Biochemist: What is the target, and where does the binder sit?

Structural biologist: It is a bacterial protein containing a polymerase beta nucleotidyltransferase domain. The binder, a nanobody, is modelled against a helical surface rich in aromatic residues, along with a neighbouring strand and loop bearing acidic side chains. All structures and outcomes here are computed, and no measurement confirms which way binding changes.

Biochemist: The target sequence is: MISDTEREAIIQCARKFGASRVYLFGSCTQKERGYHDIDIAVEGIPPHRFFKFYAEVMRQLNQPVDVIDLSEQNPLAQLVKERGIVIYG

The starting nanobody, numbered sequentially rather than by an antibody scheme, is: QVQLQESGGGLVQAGGSLRLSCAASGNTFGINMMGWYRQAPGKEREFVAGIHRGAPTYADSVKGRFTISRDNAKNTVYLQMNSLKPEDTAVYYCAAKKRYPGGMYWGQGTQVTVSS

Co-folded model of the target and the binder:
């Protein structure tokens, strides 16, 4: 599970860039010790702001981060919405 | 797997221009973001410019001076850098991302040096 500091950083970025919803998914959602990546999926960030959002999240987190845009067609969207943890929105 | 190859870096005087190119090869299916980051000595890598789903975005420090464009037929992104300043001196890295999980792909970087 990601730390409170990591979660707050993601939420601050989401608010700054106007996301409507942010999900965590993948191994960082588990209570197990240790994970390799922070996997997040976002809705509602316009395309012209998405790259800056990604860059800011990368800058603030000490772990590798993967961000997917659910505002476009994405084969994982349904699984993420069903099984992910909403952390914003 | 995606390989990114930057080119076009070099030494230029302040006020001058450079054009960077980055060609993507390998398994390029699904790439929806391409762009540029830079890293000066002793500093964190920072975002410069990017294109996501056809929409360009720029860091505030380069707006009005840099223009990003993409040639989809060549899987290539370009960065036109005008009115260069010494503070633009950095290694410039090409970045690409597919629309599904897998993280960011990075090039090896190209040096840009702007002398006063």
């Amino acid at each position: 599970m990601i730390s409170d500091t990591e979660r707050e950083a993601i939420i601050q970025c989401a608010r700054k860039f106007g996301a409507s919803r942010v999900y965590l998914f993948g191994s960082c959602t588990q209570k197990e010790r240790g994970y390799h990546d922070i996997d997040i999926a976002v809705e509602g960030i316009p395309p012209h702001r998405f790259f800056k959002f990604y860059a800011e999240v990368m800058r603030q987190l000490n772990q590798p981060v993967d961000v997917i845009d659910l505002s476009e067609q994405n084969p994982l969207a349904q699984l993420v919405k069903e099984r992910g943890i909403v952390i914003y929105g | 797997q995606v390989q990114l190859q930057e080119s076009g870096g070099g030494l230029v005087q302040a006020g001058g221009s450079l054009r960077l190119s980055c060609a993507a090869s390998g398994n390029t299916f699904g790439i929806n973001m391409m762009g540029w980051y830079r890293q000066a000595p002793g500093k964190e890598r920072e975002f410069v410019a990017g294109i996501h789903r056809g929409a360009p975005t720029y860091a505030d420090s380069v707006k009005g001076r840099f223009t990003i464009s993409r040639d989809n037929a060549k899987n290539t992104v370009y960065l036109q850098m005008n009115s260069l300043k010494p503070e633009d001196t950095a290694v410039y890295y090409c970045a690409a991302k597919k629309r599904y999980p897998g993280g960011m792909y990075w090039g090896q970087g190209t040096q840009v040096t702007v002398s006063s």

The first candidate changes its CDR3 glycine 102 to proline. How does it fare?

Structural biologist: It ranks far worse than the start, which remains the current lead. The glycine backbone hydrogen-bonds to target Asp66, and the variant has no reliable placement. Proline lacks an amide hydrogen and restricts the backbone, either of which could disrupt that contact.

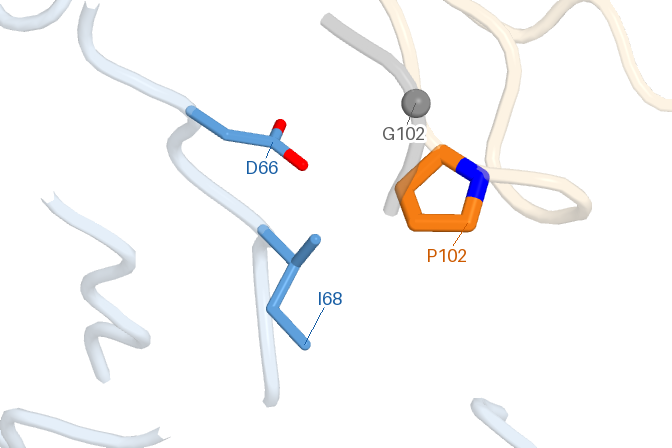
Glycine 102 to proline, overlaid on the earlier pose near target Asp66 and Ile68, with the old residue gray, the new orange and the target's residues blue. Each close-up shows one of several predicted models, with close polar atoms joined by dashes; some don't hold up in repeat predictions, and the text doesn't count them.

Biochemist: What about asparagine 32 to leucine, in CDR1?

Structural biologist: That also ranks far worse. Asn32 hydrogen-bonds to target Glu72, which leucine's side chain cannot do. The complex becomes uncertain, so blaming the missing polar partner is an inference.

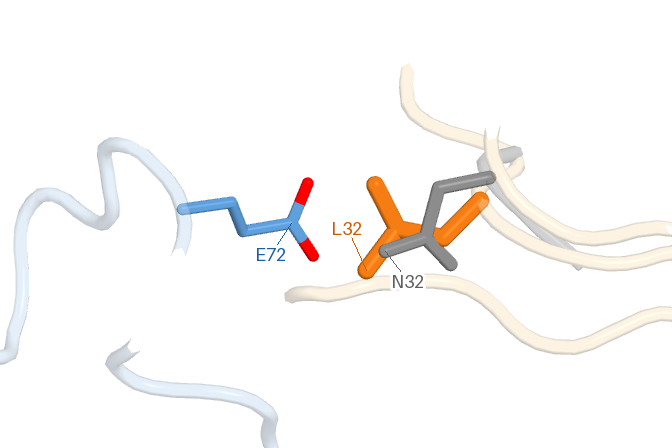
Asparagine 32 to leucine, overlaid on the earlier pose beside target Glu72.

Biochemist: And glycine 35 to arginine, also in CDR1?

Structural biologist: Far worse again. Gly35 only grazes target Phe51, and the variant finds no convincing fit. A long, charged side chain is probably hard to bury against that aromatic surface.

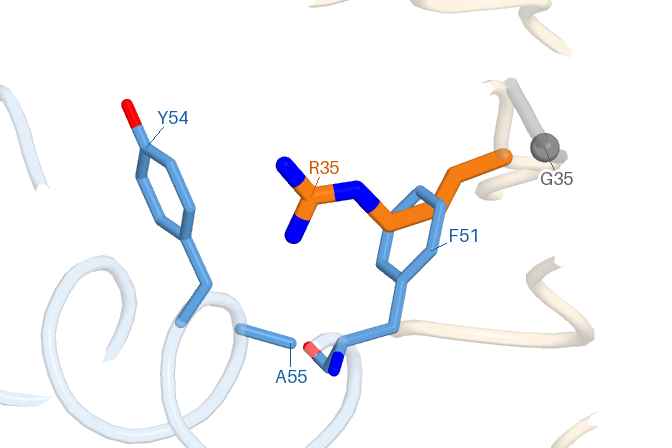
Glycine 35 to arginine, superimposed on the earlier pose with target Phe51, Tyr54 and Ala55.

Biochemist: In CDR2, what does glycine 50 to aspartate do?

Structural biologist: The candidate ranks far worse. This glycine also brushes target Phe51, and the new binding arrangement is unclear. Aspartate may crowd the ring while forcing a charge out of water.

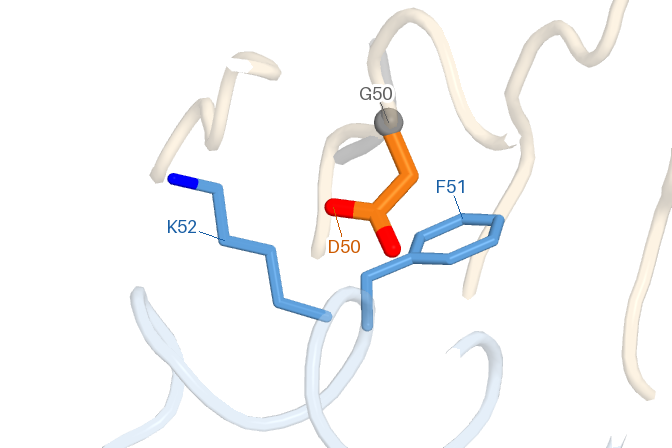
Glycine 50 to aspartate, laid over the earlier pose with target Phe51 and Lys52.

Biochemist: How about arginine 53 to threonine, in the same loop?

Structural biologist: It ranks far worse. Arg53 lies against target Pro47 and Glu72 and forms a salt bridge with Asp69. The variant cannot be placed with confidence, plausibly because threonine has neither the reach nor the charge for this acidic patch.

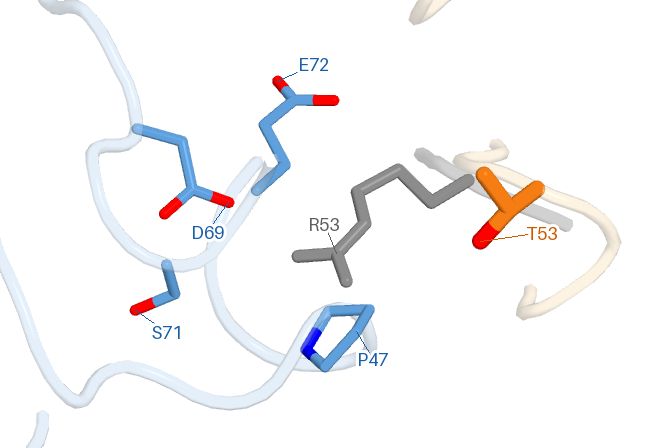
Arginine 53 to threonine, overlaid on the earlier pose with target Pro47, Asp69, Ser71 and Glu72.

Biochemist: And proline 56 to aspartate, further along CDR2?

Structural biologist: The ranking is essentially unchanged, so proline stays. It only skims target His48, and aspartate makes no lasting contact, suggesting that little depends on this side chain.

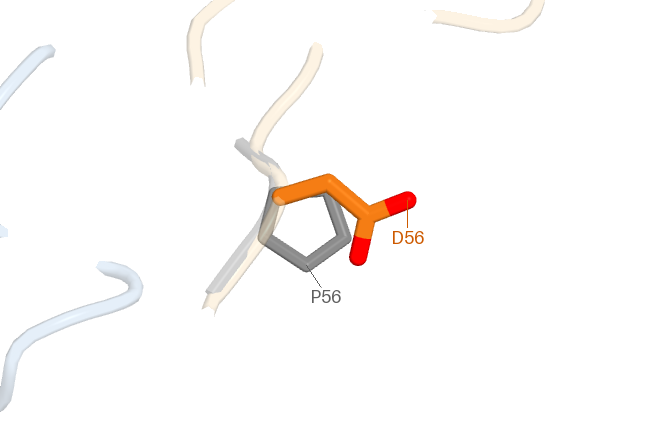
Proline 56 to aspartate, with no target residue close enough to draw.

Biochemist: What happens with histidine 52 to tyrosine, also in CDR2?

Structural biologist: It ranks better and becomes the current lead. Histidine rests on target Pro47 and Phe50 and hydrogen-bonds to Asp69. Tyrosine keeps all that, adding packing against target Asp69 and a hydrogen bond to Glu72, although binder Phe47 loses contact with target Lys52. A longer aromatic side chain tipped with a hydroxyl seems to suit this border between nonpolar and acidic surfaces.

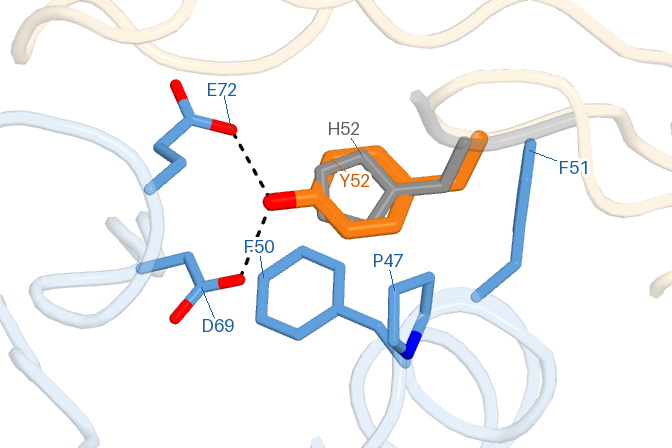
Histidine 52 to tyrosine, among target Pro47, Phe50, Phe51, Asp69 and Glu72.

Biochemist: On that lead, what about glycine 35 to isoleucine with CDR3 proline 101 to glycine?

Structural biologist: Together they rank far worse. Ile35 packs against target Phe51, while binder Tyr37 loses that ring. Pro101 contacts target Phe25, Ile68 and Leu76, whereas glycine merely brushes Asp66 and Ile68. Binder Lys97 gains a hydrogen bond to the backbone of target Val67. This pair alone cannot show which substitution does the damage.

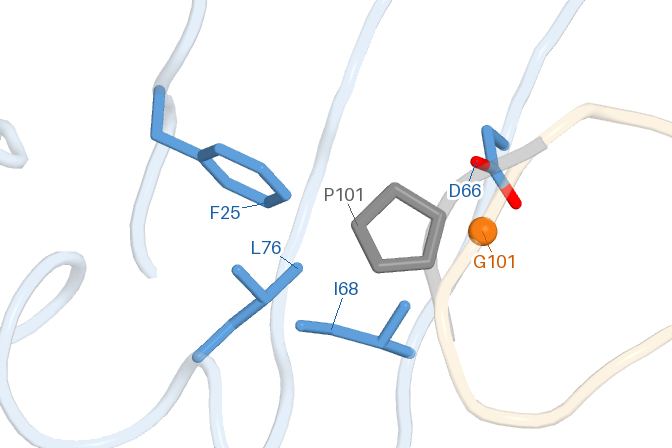
Proline 101 to glycine, with target Phe25, Asp66, Ile68 and Leu76.

Biochemist: And glycine 35 to isoleucine by itself?

Structural biologist: It ranks far worse, so it is harmful enough alone in this lead. Ile35 and binder Tyr52 both gain contact with target Phe51, but binder Tyr37 again loses it. Isoleucine suits a phenyl ring chemically, so I suspect crowding among the surrounding side chains.

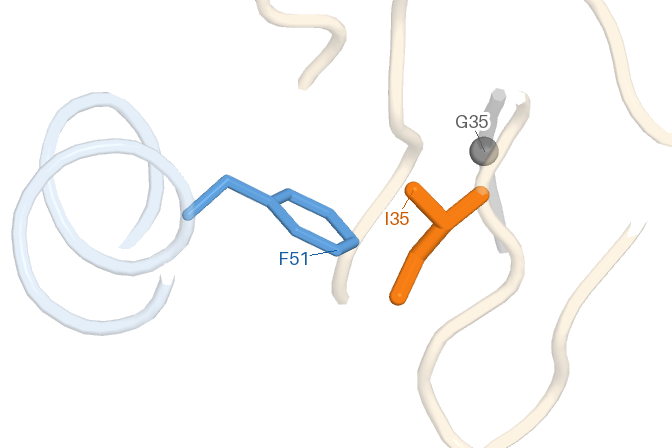
Glycine 35 to isoleucine, beside target Phe51.

Biochemist: Next comes methionine 34 to leucine in CDR1, with glycine 102 to isoleucine.

Structural biologist: That candidate ranks far worse. Either residue at 34 hardly reaches target Phe51. Ile102 trades glycine's backbone hydrogen bond to target Asp66 for packing against Phe25, Asp66 and Ile68. Despite gains elsewhere, binder Lys97 loses its salt bridge to target Asp66, and binder Pro101 leaves target Phe25 and Ile68. Given the proline result, position 102 may need glycine's flexibility, though isoleucine's effect is not isolated.

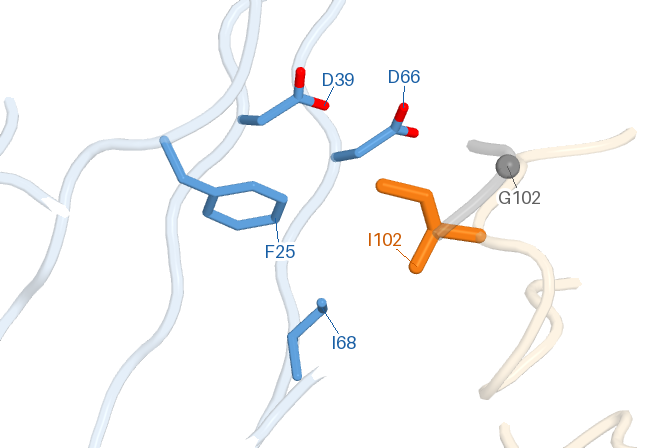
Glycine 102 to isoleucine, with target Phe25, Asp39, Asp66 and Ile68.

Biochemist: What about glycine 35 to isoleucine with tyrosine 52 to phenylalanine?

Structural biologist: Far worse, with no trustworthy pose. Phenylalanine lacks the hydroxyl that lets tyrosine hydrogen-bond to target Asp69 and Glu72. But Ile35 already hurts this lead, so the hydroxyl's worth cannot be separated out.

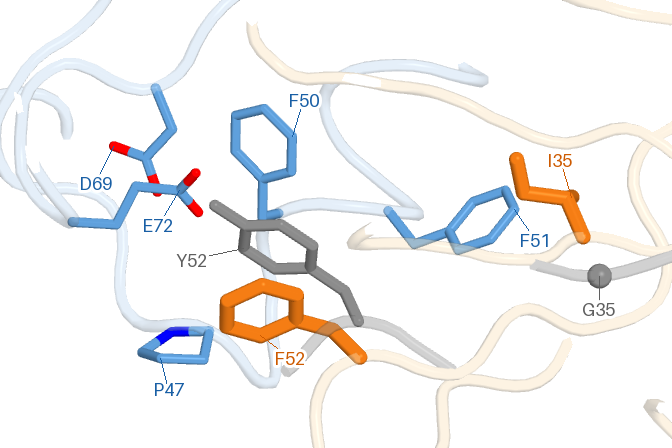
Tyrosine 52 to phenylalanine and glycine 35 to isoleucine, overlaid on the earlier pose with target Pro47, Phe50, Phe51, Asp69 and Glu72.

Biochemist: How does glycine 35 to arginine fare with Tyr52 present?

Structural biologist: It still ranks far worse, and its placement is again uncertain. Tyr52 apparently does nothing to accommodate bulk and charge beside target Phe51.

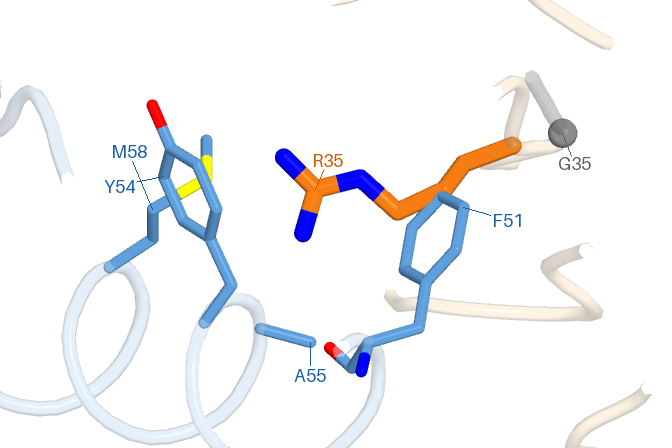
Glycine 35 to arginine, superimposed on the earlier pose with target Phe51, Tyr54, Ala55 and Met58.

Biochemist: And isoleucine 51 to valine, in CDR2?

Structural biologist: It ranks about level and is not kept. Both residues have only glancing contact with target Phe51. Binder Phe47 regains target Lys52, while binder Arg53 loses its salt bridge to target Asp69, and those shifts may offset each other.

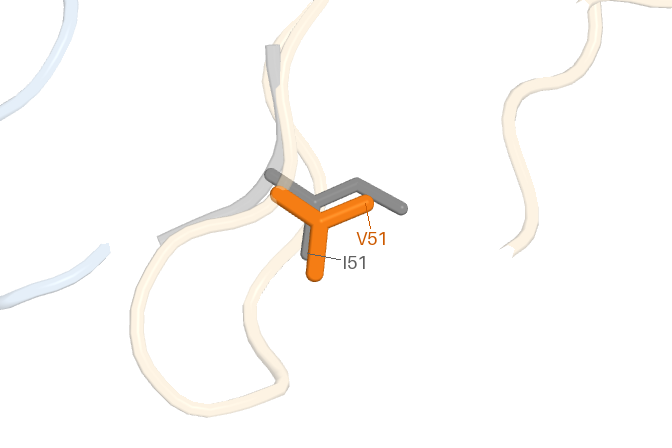
Isoleucine 51 to valine, with no target residue near enough to show.

Biochemist: What does tyrosine 100 to serine do in CDR3?

Structural biologist: The ranking hardly moves, and tyrosine stays. Its ring lies against target Pro75, whereas serine just grazes target Ile68. That ring contact appears dispensable here.

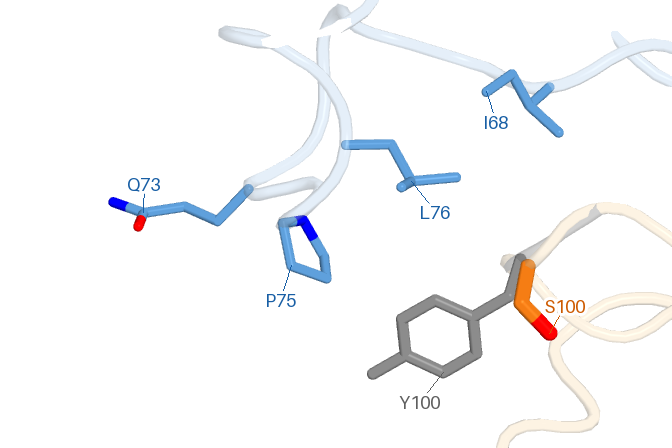
Tyrosine 100 to serine, with target Ile68, Gln73, Pro75 and Leu76.

Biochemist: And alanine 59 to phenylalanine, in CDR2?

Structural biologist: About the same, so the current lead stands. Alanine scarcely meets target Lys52, and phenylalanine finds no steady partner. The extra hydrophobic surface seems to go unused.

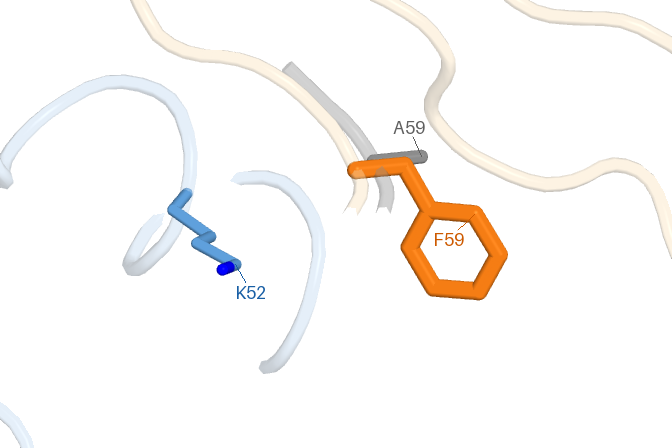
Alanine 59 to phenylalanine, near target Lys52.

Biochemist: How about glycine 35 to isoleucine with arginine 53 to tryptophan?

Structural biologist: The pair ranks far worse and yields no dependable complex. In the current lead, Arg53 forms salt bridges with target Asp69 and Glu72, which neutral tryptophan cannot replace. That probably costs something, but Ile35 alone could account for the outcome.

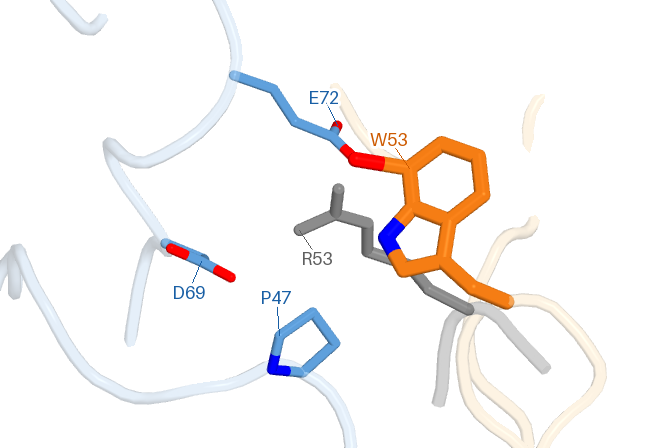
Arginine 53 to tryptophan, with target Pro47, Asp69 and Glu72.

Biochemist: In CDR3, what about arginine 99 to serine with glycine 103 to tyrosine?

Structural biologist: This ranks worse and is dropped. Position 99 gives up a salt bridge with target Glu72, instead resting against it and making a backbone hydrogen bond to Asn74. Tyr103 packs against target Asp66 in place of glycine's backbone hydrogen bond. Contacts also shift elsewhere, with binder Ala55 leaving target Pro47 and His48. Losing polar partners for the acids may be the cost, but neither substitution can be singled out.

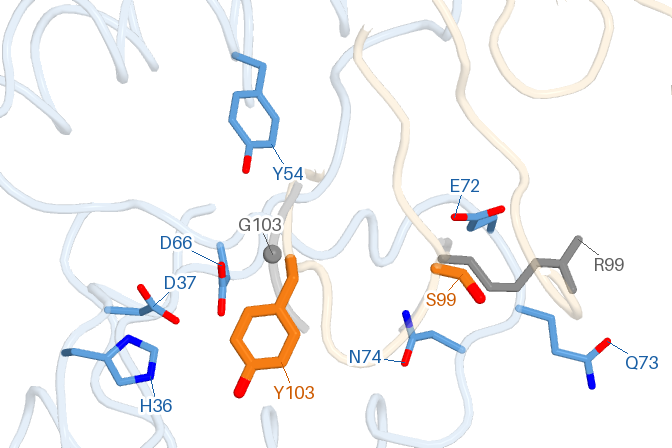
Arginine 99 to serine and glycine 103 to tyrosine, with target residues including Tyr54, Asp66, Glu72 and Asn74.

Biochemist: And methionine 33 to glycine in CDR1, with methionine 104 to leucine in CDR3?

Structural biologist: The candidate ranks better, so both join Tyr52 in the current lead. Met33 lies across target Phe50, Phe51 and Tyr54, while glycine only brushes Phe51. Leu104 keeps methionine's contact with target Tyr54 and adds Met58. Binder Tyr37 moves from target Phe51 to Met58, binder Tyr52 gains target Phe51, and binder Phe47 regains target Lys52. Binder Lys97 loses its salt bridge to target Asp66, and binder Pro101 leaves target Phe25. Repacking along the helix may outweigh those losses, though the credit belongs to the pair.

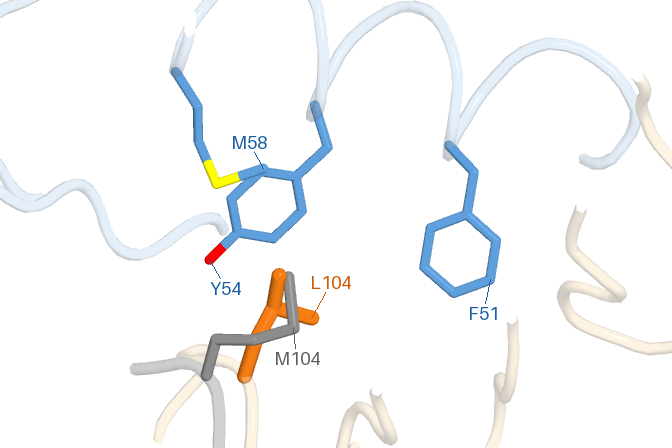
Methionine 104 to leucine, with target Phe51, Tyr54 and Met58.

Biochemist: What does glycine 35 to isoleucine do on this lead?

Structural biologist: Here it ranks better and is kept. Gly35 has no steady target contact in this lead, whereas isoleucine packs against target Phe51. Binder Arg53 loses packing with target Pro47, as does binder Thr57 with target His48 and Lys52. The reversal probably reflects available space: Met33 is gone and binder Tyr37 has already left Phe51, so isoleucine can fill a gap where it would otherwise crowd its neighbours.

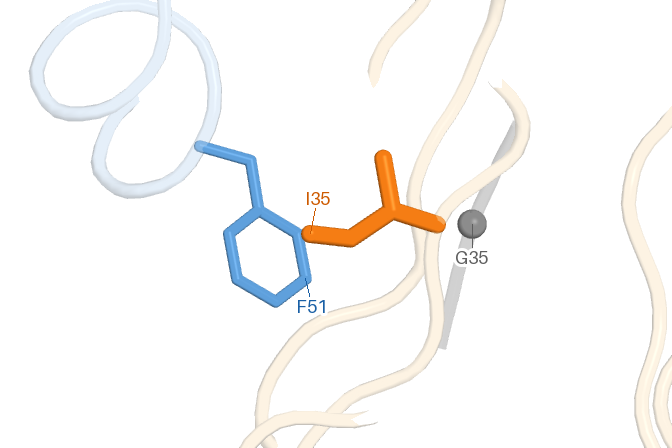
Glycine 35 to isoleucine, next to target Phe51.

Biochemist: Which design is best overall?

Structural biologist: That one, carrying Gly33, Ile35, Tyr52 and Leu104. It ranks far better than the start, and its interface is predicted with confidence. Its sequence is: QVQLQESGGGLVQAGGSLRLSCAASGNTFGINGMIWYRQAPGKEREFVAGIYRGAPTYADSVKGRFTISRDNAKNTVYLQMNSLKPEDTAVYYCAAKKRYPGGLYWGQGTQVTVSS

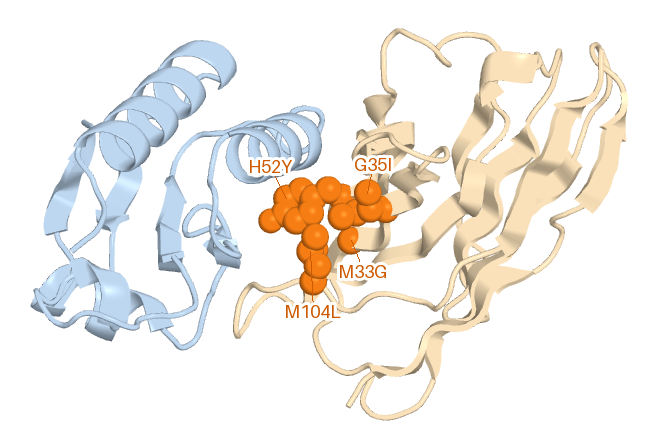
The whole final complex, with the target pale blue, the binder pale orange and side chains that differ from the start as orange spheres.

Biochemist: So what does this target want from a binder?

Structural biologist: The predictions favor hydrophobic side chains fitted to the space along its helix: binder Ile35 against target Phe51, Leu104 against target Tyr54 and Met58, and support from framework Tyr37 and Phe47. Isoleucine at 35 is favored only with Gly33 and Leu104 present, so those positions are best chosen together.

At target Asp69 and Glu72, they favor hydrogen-bond donors and positive charge, supplied by binder Asn32, Tyr52 and Arg53. Along the strand they favor glycine at binder position 102, whose backbone pairs with that of target Val67 in the final model.

They disfavor arginine at binder position 35 or aspartate at 50, both near target Phe51, as well as leucine at 32, threonine at 53, and proline or possibly other bulk at 102. The substitutions tried at binder positions 51, 56, 59 and 100 make little predicted difference.